A phenylalanine on a loop of the target was the most distinctive residue of this site, with strands and an arginine nearby. The target was the ferrous iron transporter FeoA-like domain-containing protein from Phocaeicola sartorii, and the binder was a nanobody. Every structure described here, like every gain, loss or lack of change, was computed rather than measured.

Target sequence: MKETNVKRRLSGGASPVPLSSLSVGEEAEIVGISRQCTGPQRRRLLDFGIVPGKKIKAVLQSAFGDTIGYFILGTVVGLRKEQAGLVFIKRDHE

Starting nanobody: QVQLQESGGGLVQAGGSLRLSCAKSGRLSSGYSMGWFRQAPGKEREFVAAIRWSGGSTNYADSVKGRFTILRDKGMNTAYLQMNSLEPEDTAVYYCAAEHFDVDLGRFVVFWGQGTQVTVSS

Structure prediction before any mutation:
């Protein structure tokens, strides 16, 4: 089947999108953190390894739907959708 | 140990209102949410509404937006679900829940109430 064998490629020229747009099961590359995210909140994201070039995968969703668990640097971190919206990604093709 | 005590359910005519309460005992670290799910006979448990405990931001299922309002009283450790303009399709057992992300386990942990019946007659 042609569709089952097609691997989509990341568009190298596409505008970054927020991490909060990543559905559970999808993986992407971090582009950066919004300038709106400052101070201790920004430091905490950096400490989780949320830096340009790192891969991140959405792996869990909270029962209330307000928080997503992301796999990065060998661990799962929970980010509220508002926090994830401050992180920019470019999507991987599957 | 976290425990949730629910109250406020009952029988109401369509177009009526009810207010559910959920009192939490036991400690959770900051950063948890409280809210409700509901389960009608023969259907899967579905999300209704949630409120983030420290910040107060709210989240609703599309089917209840504009009719239901979730509130919290931090002093009483109690969440409330104000349900207005009730429809027969709102008939379900309503379960209070408290949820936090456990960093050590790498997963969400949910504590459930016992459930309270809400019946909306036509």
């Amino acid at each position: 089947m042609k569709e089952t064998n097609v691997k989509r490629r990341l568009s190298g020229g596409a505008s970054p999108v927020p991490l909060s747009s990543l559905s559970v099961g999808e993986e992407a590359e971090i582009v950066g953190i919004s300038r709106q995210c400052t101070g201790p909140q920004r430091r905490r994201l950096l400490d989780f390894g949320i830096v340009p070039g790192k891969k991140i995968k959405a792996v869990l969703q909270s029962a209330f739907g307000d928080t997503i668990g992301y796999f990065i640097l060998g661990t799962v971190v929970g980010l509220r959708k508002e926090q994830a919206g401050l992180v920019f990604i470019k999507r991987d093709h599957e | 140990q976290v425990q949730l005590q629910e109250s406020g359910g009952g029988l109401v005519q369509a177009g009526g209102s009810l207010r559910l309460s959920c009192a939490k005992s036991g400690r959770l670290s900051s950063g948890y949410s409280m809210g409700w799910f509901r389960q009608a006979p023969g259907k899967e448990r579905e999300f209704v509404a949630a409120i983030r405990w420290s910040g107060g931001s709210t989240n609703y299922a599309d089917s209840v937006k504009g009719r239901f309002t979730i509130l919290r009283d931090k002093g009483m450790n109690t969440a409330y679900l104000q349900m207005n303009s009730l429809e027969p399709e709102d008939t379900a057992v309503y379960y209070c829940a408290a949820e936090h992300f456990d960093v050590d386990l790498g997963r969400f942990v949910v504590f459930w109430g016992q459930g309270t019946q809400v019946t909306v007659s036509s």

Numbering ran sequentially along each chain, without an antibody scheme. At the start, target Phe64 lay among the binder's Ser33, Phe37, Phe47, Ala50, Ala97 and Glu99. The binder's CDR3 also reached the target's strands, while CDR2 approached target Arg80.

Engineered into CDR3 of the starting design, p.Phe108Ile loosened predicted binding. The phenylalanine had rested against target Leu60, Gln61, Ser62 and Thr67, whereas the isoleucine candidate could not be placed reliably. A smaller, branched side chain probably covered this patch less well than a flat ring.

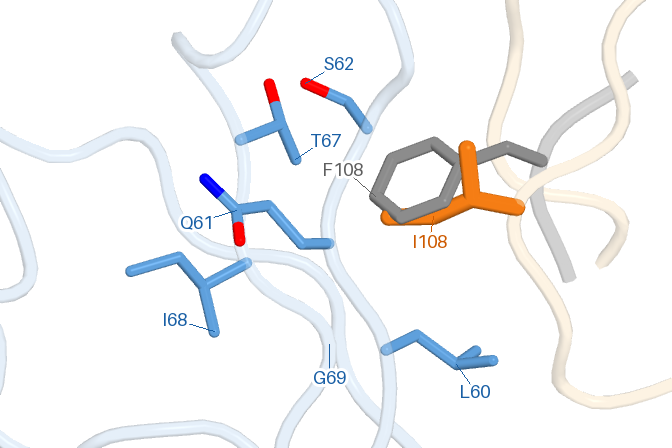
The binder's p.Phe108Ile is shown with the old side chain gray, the new one orange and target residues, including Leu60, Gln61, Ser62 and Thr67, blue. In every panel, a dashed line is a polar contact in that particular model; the discussion ignores those that don't recur across predictions.

Carrying p.Phe101Lys in CDR3, the binder was expected to attach less firmly than the starting design. Phe101 had leaned on target Val76, and with lysine no dependable arrangement emerged. A flexible, charged side chain was presumably a poor partner for that nonpolar surface.

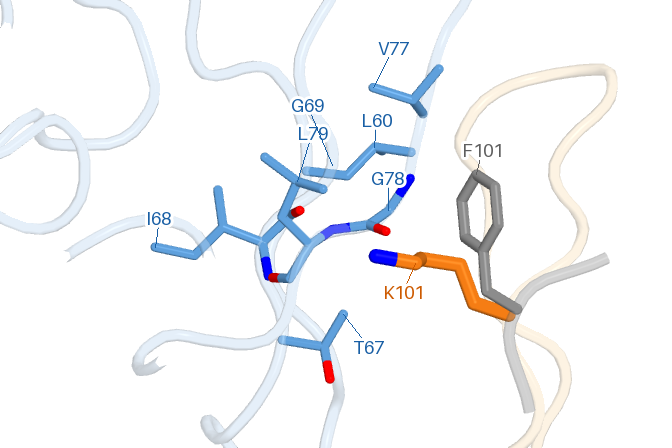
The p.Phe101Lys variant is overlaid on the earlier pose near target Leu60, Val77 and Gly78.

Modelled binding by the p.Phe108Trp variant trailed that of the starting design. Tryptophan kept this CDR3 position aromatic, but the contacts with target Leu60, Gln61, Ser62 and Thr67 gave way to an uncertain placement. Taken with the isoleucine result, this suggested that size and shape mattered as well as hydrophobicity.

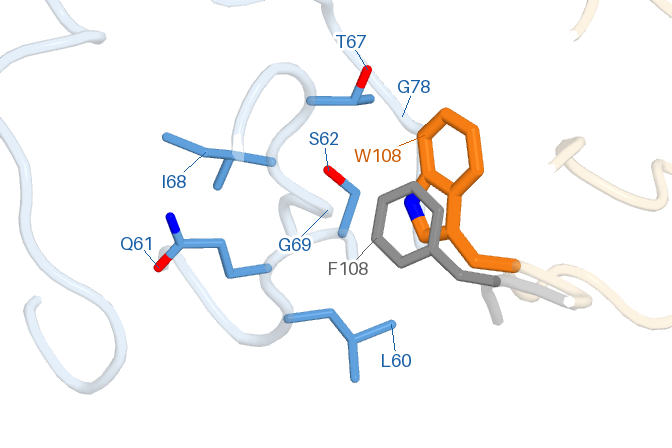
The p.Phe108Trp variant is overlaid on the earlier pose beside target Leu60, Gln61, Ser62 and Thr67.

Introducing p.Glu99Asp into CDR3 brought a decline in predicted binding. Glu99 had lain along target Ser62, Ala63 and Phe64, hydrogen bonding to the backbone of Ala63 and Phe64 despite the like charge of nearby target Asp66. The candidate had no clear docking position. Aspartate, equally charged but a carbon shorter, may have fallen short of that backbone.

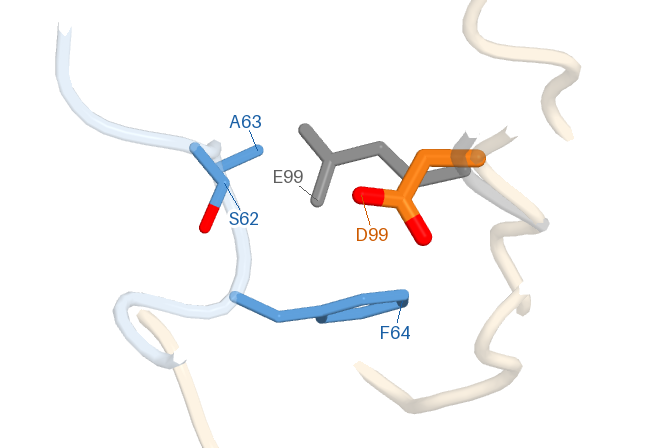
The p.Glu99Asp variant is overlaid on the earlier pose at target Ser62, Ala63 and Phe64.

Built into CDR3, p.Gly106Gln tightened computed binding. Glycine had only grazed target Leu60 and Val76. Glutamine settled against Val76 and hydrogen bonded to its backbone and to target Thr75. An amide can both donate and accept hydrogen bonds, which likely suited this strand. The candidate became the best design so far.

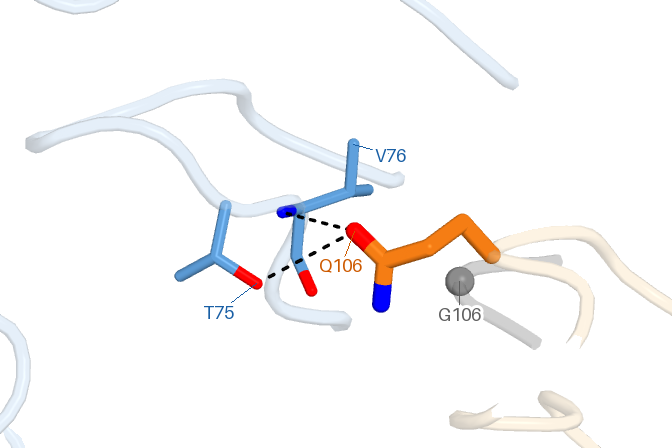
The p.Gly106Gln mutation appears beside target Thr75 and Val76.

With p.Phe101Thr added to its CDR3, that binder was predicted to attach much less firmly. The ring that had met target Val76 was gone, and no trustworthy complex resulted. Since threonine is uncharged, loss of the large nonpolar ring offered an explanation that covered lysine too.

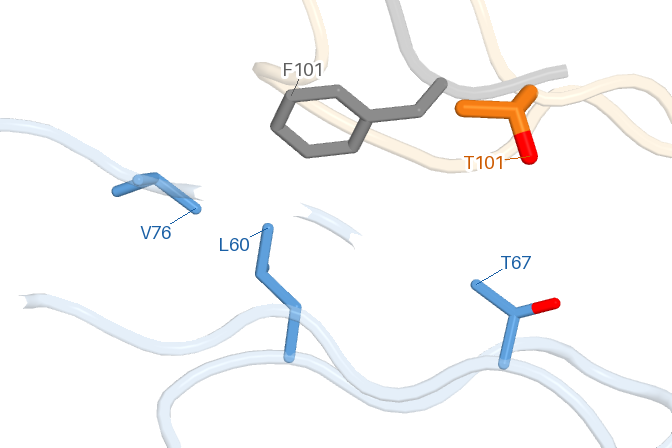
The p.Phe101Thr mutation appears with target Leu60, Thr67 and Val76.

Computed binding by the p.Asn59Asp variant fell far behind that of the best design so far. This CDR2 asparagine had lightly touched target Phe64 and Asp66; the variant's placement was unresolved. The two side chains are nearly the same size, so repulsion from Asp66 was a plausible cause.

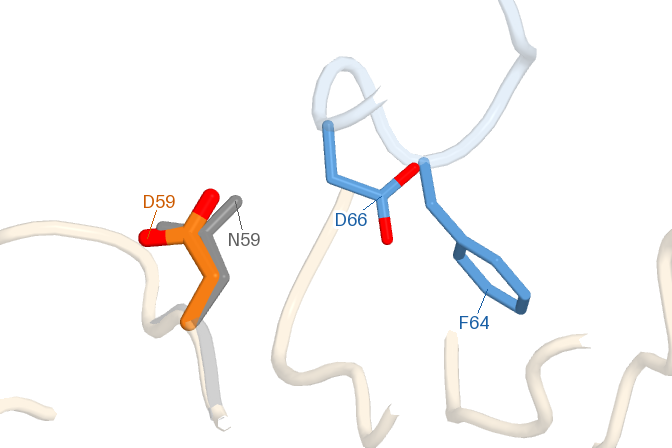
The p.Asn59Asp variant is overlaid on the earlier pose near target Phe64 and Asp66.

Putting p.Gln106Arg into CDR3 produced a drop in modelled binding. Arginine hydrogen bonded to the backbone of target Gly74, giving up glutamine's contacts with Thr75 and Val76. The longer side chain apparently matched the strand less well, and Gln106 stayed.

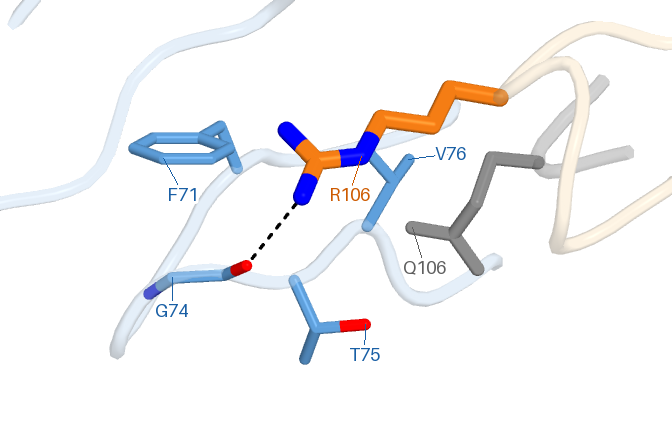
The p.Gln106Arg mutation is drawn with target Phe71, Gly74, Thr75 and Val76.

Engineered into CDR2, p.Arg52Ser strengthened predicted binding. The binder's Arg52 had pressed against target Arg80, bringing positive charges together, whereas serine only brushed it. Relief of that repulsion probably outweighed the lost packing. The best design so far now carried Ser52 and Gln106.

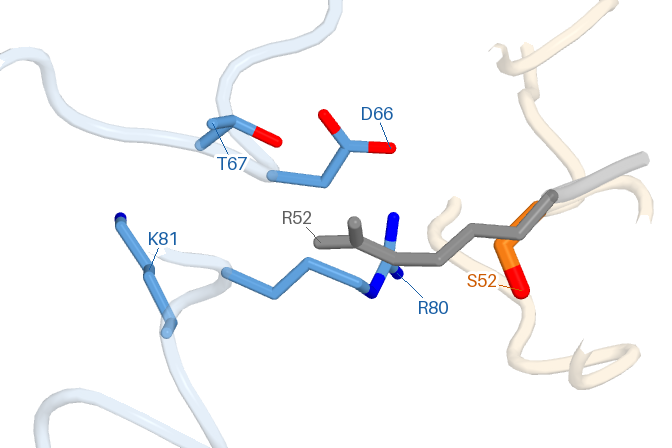
The p.Arg52Ser mutation is drawn with target Asp66, Thr67, Arg80 and Lys81.

Carrying p.Gly35Leu in CDR1, the binder was expected to hold the target far less firmly. Gly35 had made only faint contact with target Phe64, and the leucine candidate found no convincing fit. Glycine's value may have been the room it left for the target's ring, which leucine would crowd.

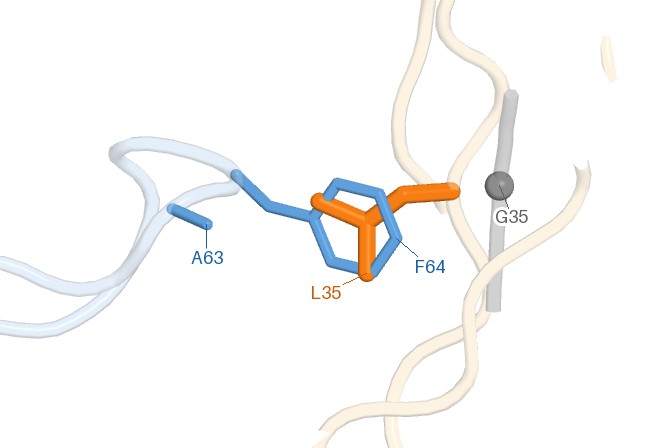
The p.Gly35Leu variant is overlaid on the earlier pose at target Ala63 and Phe64.

Predicted binding by the p.Ser52Glu variant resembled that of the best design so far. Glutamate at this CDR2 position lay against target Arg80 more fully than serine had, but no salt bridge appeared. Removing the positive charge thus seemed to matter more than reversing it, and Ser52 was retained.

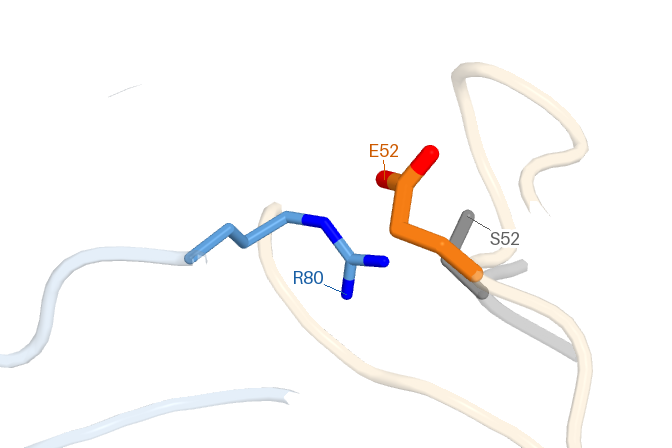
The p.Ser52Glu mutation appears beside target Arg80.

Introducing p.Gln106Arg again, now alongside Ser52, gave a steep decline in computed binding. Arginine lay against target Thr75 and Val76, and the binder's Phe101 gained contact with target Leu60, but glutamine's hydrogen bonds were lost. Extra packing appeared to be a poor substitute for them.

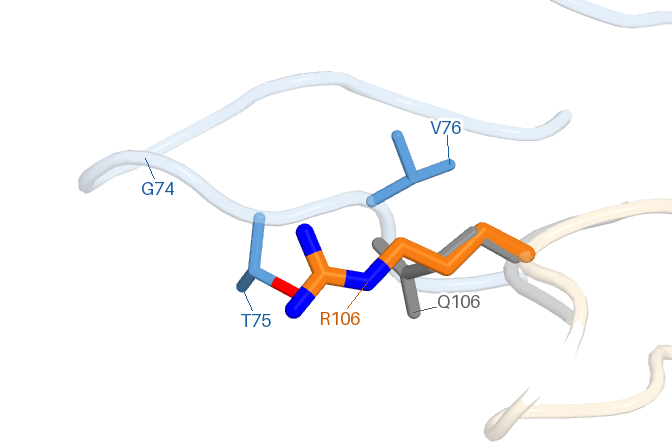
The p.Gln106Arg mutation is shown near target Gly74, Thr75 and Val76.

Placed in CDR1, p.Gly31Asp tightened modelled binding. Glycine had made no lasting contact, whereas aspartate formed a salt bridge with target Arg80. The backbone of the binder's Tyr32 also gained a hydrogen bond to that arginine. Position 31 seemed better placed than position 52 to present an opposite charge, and Asp31 joined Ser52 and Gln106 in the best design so far.

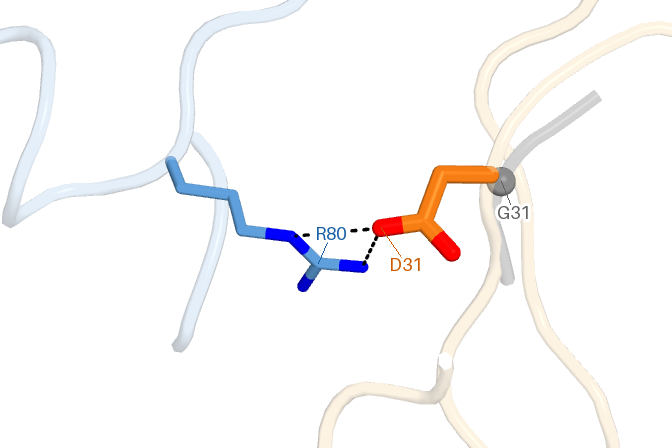
The p.Gly31Asp mutation is shown beside target Arg80.

With p.Glu99Arg in CDR3, the binder was predicted to attach far less firmly. Glutamate's hydrogen bonds to the backbone of target Ala63 and Phe64 disappeared, and the binder docked differently, with arginine touching target Lys7 and Leu10 and bonding to their backbone. Glutamate's hold on the loop was probably worth more than ending its repulsion from target Asp66.

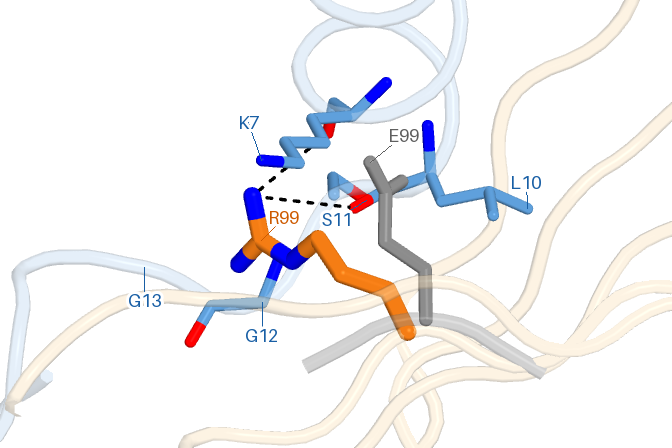
The p.Glu99Arg mutation is shown near target Lys7 and Leu10, with the earlier binder overlaid on the variant's pose.

Modelled binding by the p.Phe108Ile variant, remade from the best design so far, lagged far behind that design. The CDR3 ring by then covered target Ile68 and Gly69 as well as Leu60, Gln61, Ser62 and Thr67. Isoleucine again left the placement uncertain, suggesting that gains elsewhere had not made the ring dispensable.

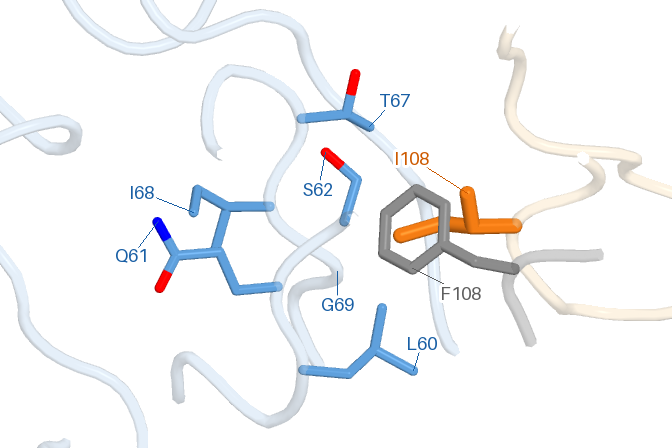
The p.Phe108Ile mutation is drawn with target Leu60 to Ser62 and Thr67 to Gly69.

Introducing p.Phe101Ile into CDR3 led to a large fall in predicted binding. Phe101 had stretched across target Val76, Val77 and Gly78, and its replacement yielded no reliable complex. Unlike lysine and threonine, isoleucine is wholly nonpolar, so the ring's reach and flat face probably counted too.

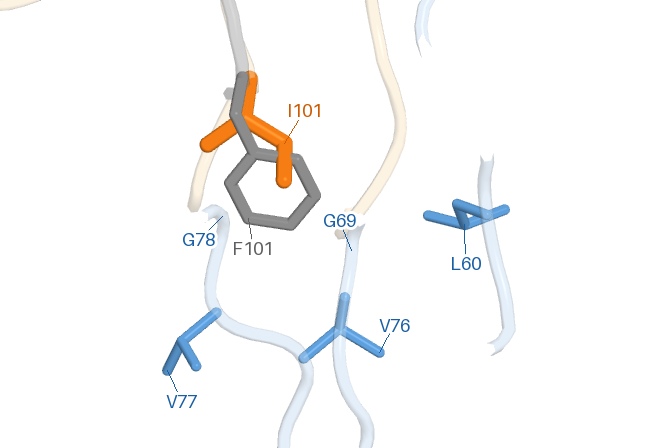
The p.Phe101Ile mutation appears near target Val76, Val77 and Gly78.

Engineered into CDR2, p.Gly55Ser left computed binding about the same. Glycine had had no consistent target contact, and serine just reached target Glu82, while the binder's Ser52 gained a hydrogen bond to target Arg80. These additions brought no evident benefit, and the mutation was not kept.

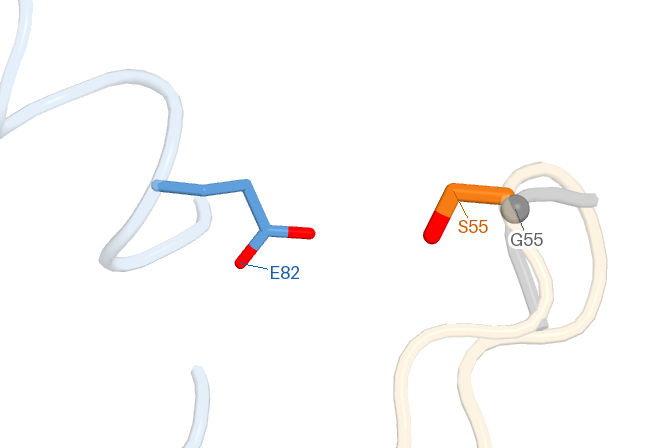
The p.Gly55Ser mutation is drawn with target Glu82.

Carrying p.Tyr32Phe in CDR1, the binder was expected to attach with about equal firmness. Either residue hydrogen bonded to target Arg80 through its own backbone, which likely explained why losing the side-chain hydroxyl made little difference. Tyr32 stayed.

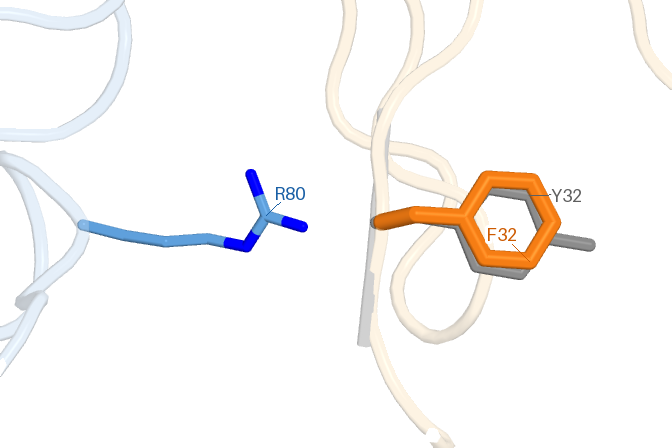
The p.Tyr32Phe mutation appears with target Arg80.

The best design overall combined p.Gly31Asp, p.Arg52Ser and p.Gly106Gln. Its predicted binding was far better than that of the starting nanobody, and its interface was modelled with confidence.

Final nanobody: QVQLQESGGGLVQAGGSLRLSCAKSGRLSSDYSMGWFRQAPGKEREFVAAISWSGGSTNYADSVKGRFTILRDKGMNTAYLQMNSLEPEDTAVYYCAAEHFDVDLQRFVVFWGQGTQVTVSS

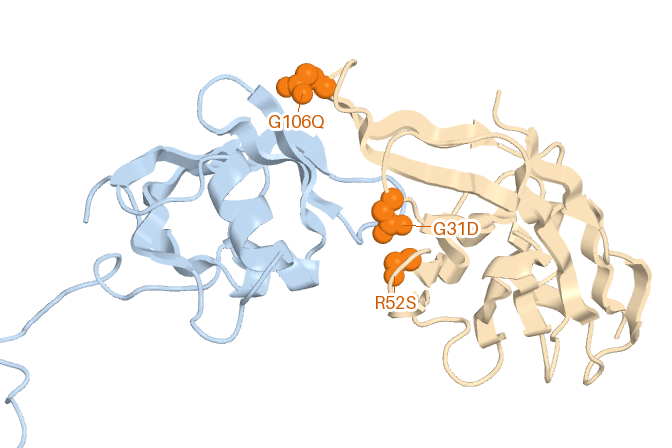
The whole final complex is shown with the target pale blue, the binder pale orange and the side chains that differ from the start as orange spheres.

The predictions favored a binder that enclosed target Phe64 with framework Phe37 and Phe47 and the small side chains of Ser33, Ala50 and Ala97, with Gly35 apparently leaving room for the ring. They preferred glutamate at binder position 99 to reach that loop's backbone. Along the target's strands, they favored phenylalanine at binder positions 101 and 108, and glutamine at 106 for hydrogen bonding to target Thr75 and Val76.

Around target Arg80, the preference was for an acidic side chain at binder position 31 and no positive charge at 52, where serine and glutamate fared alike. Binder positions 32 and 55 tolerated the modest changes tried. In the final model, the binder also hydrogen bonded through Ser33 to target Asp66 and Arg80, through Ser57 to target Glu82, and through Asn59 to the backbone of target Phe64.

The binder changes that the predictions argued against were replacing either CDR3 phenylalanine at 101 or 108, even with the nonpolar residues tried, shortening Glu99 or reversing its charge, adding bulk at 35, placing an acid at 59 near target Asp66, and having arginine at 52 or 106.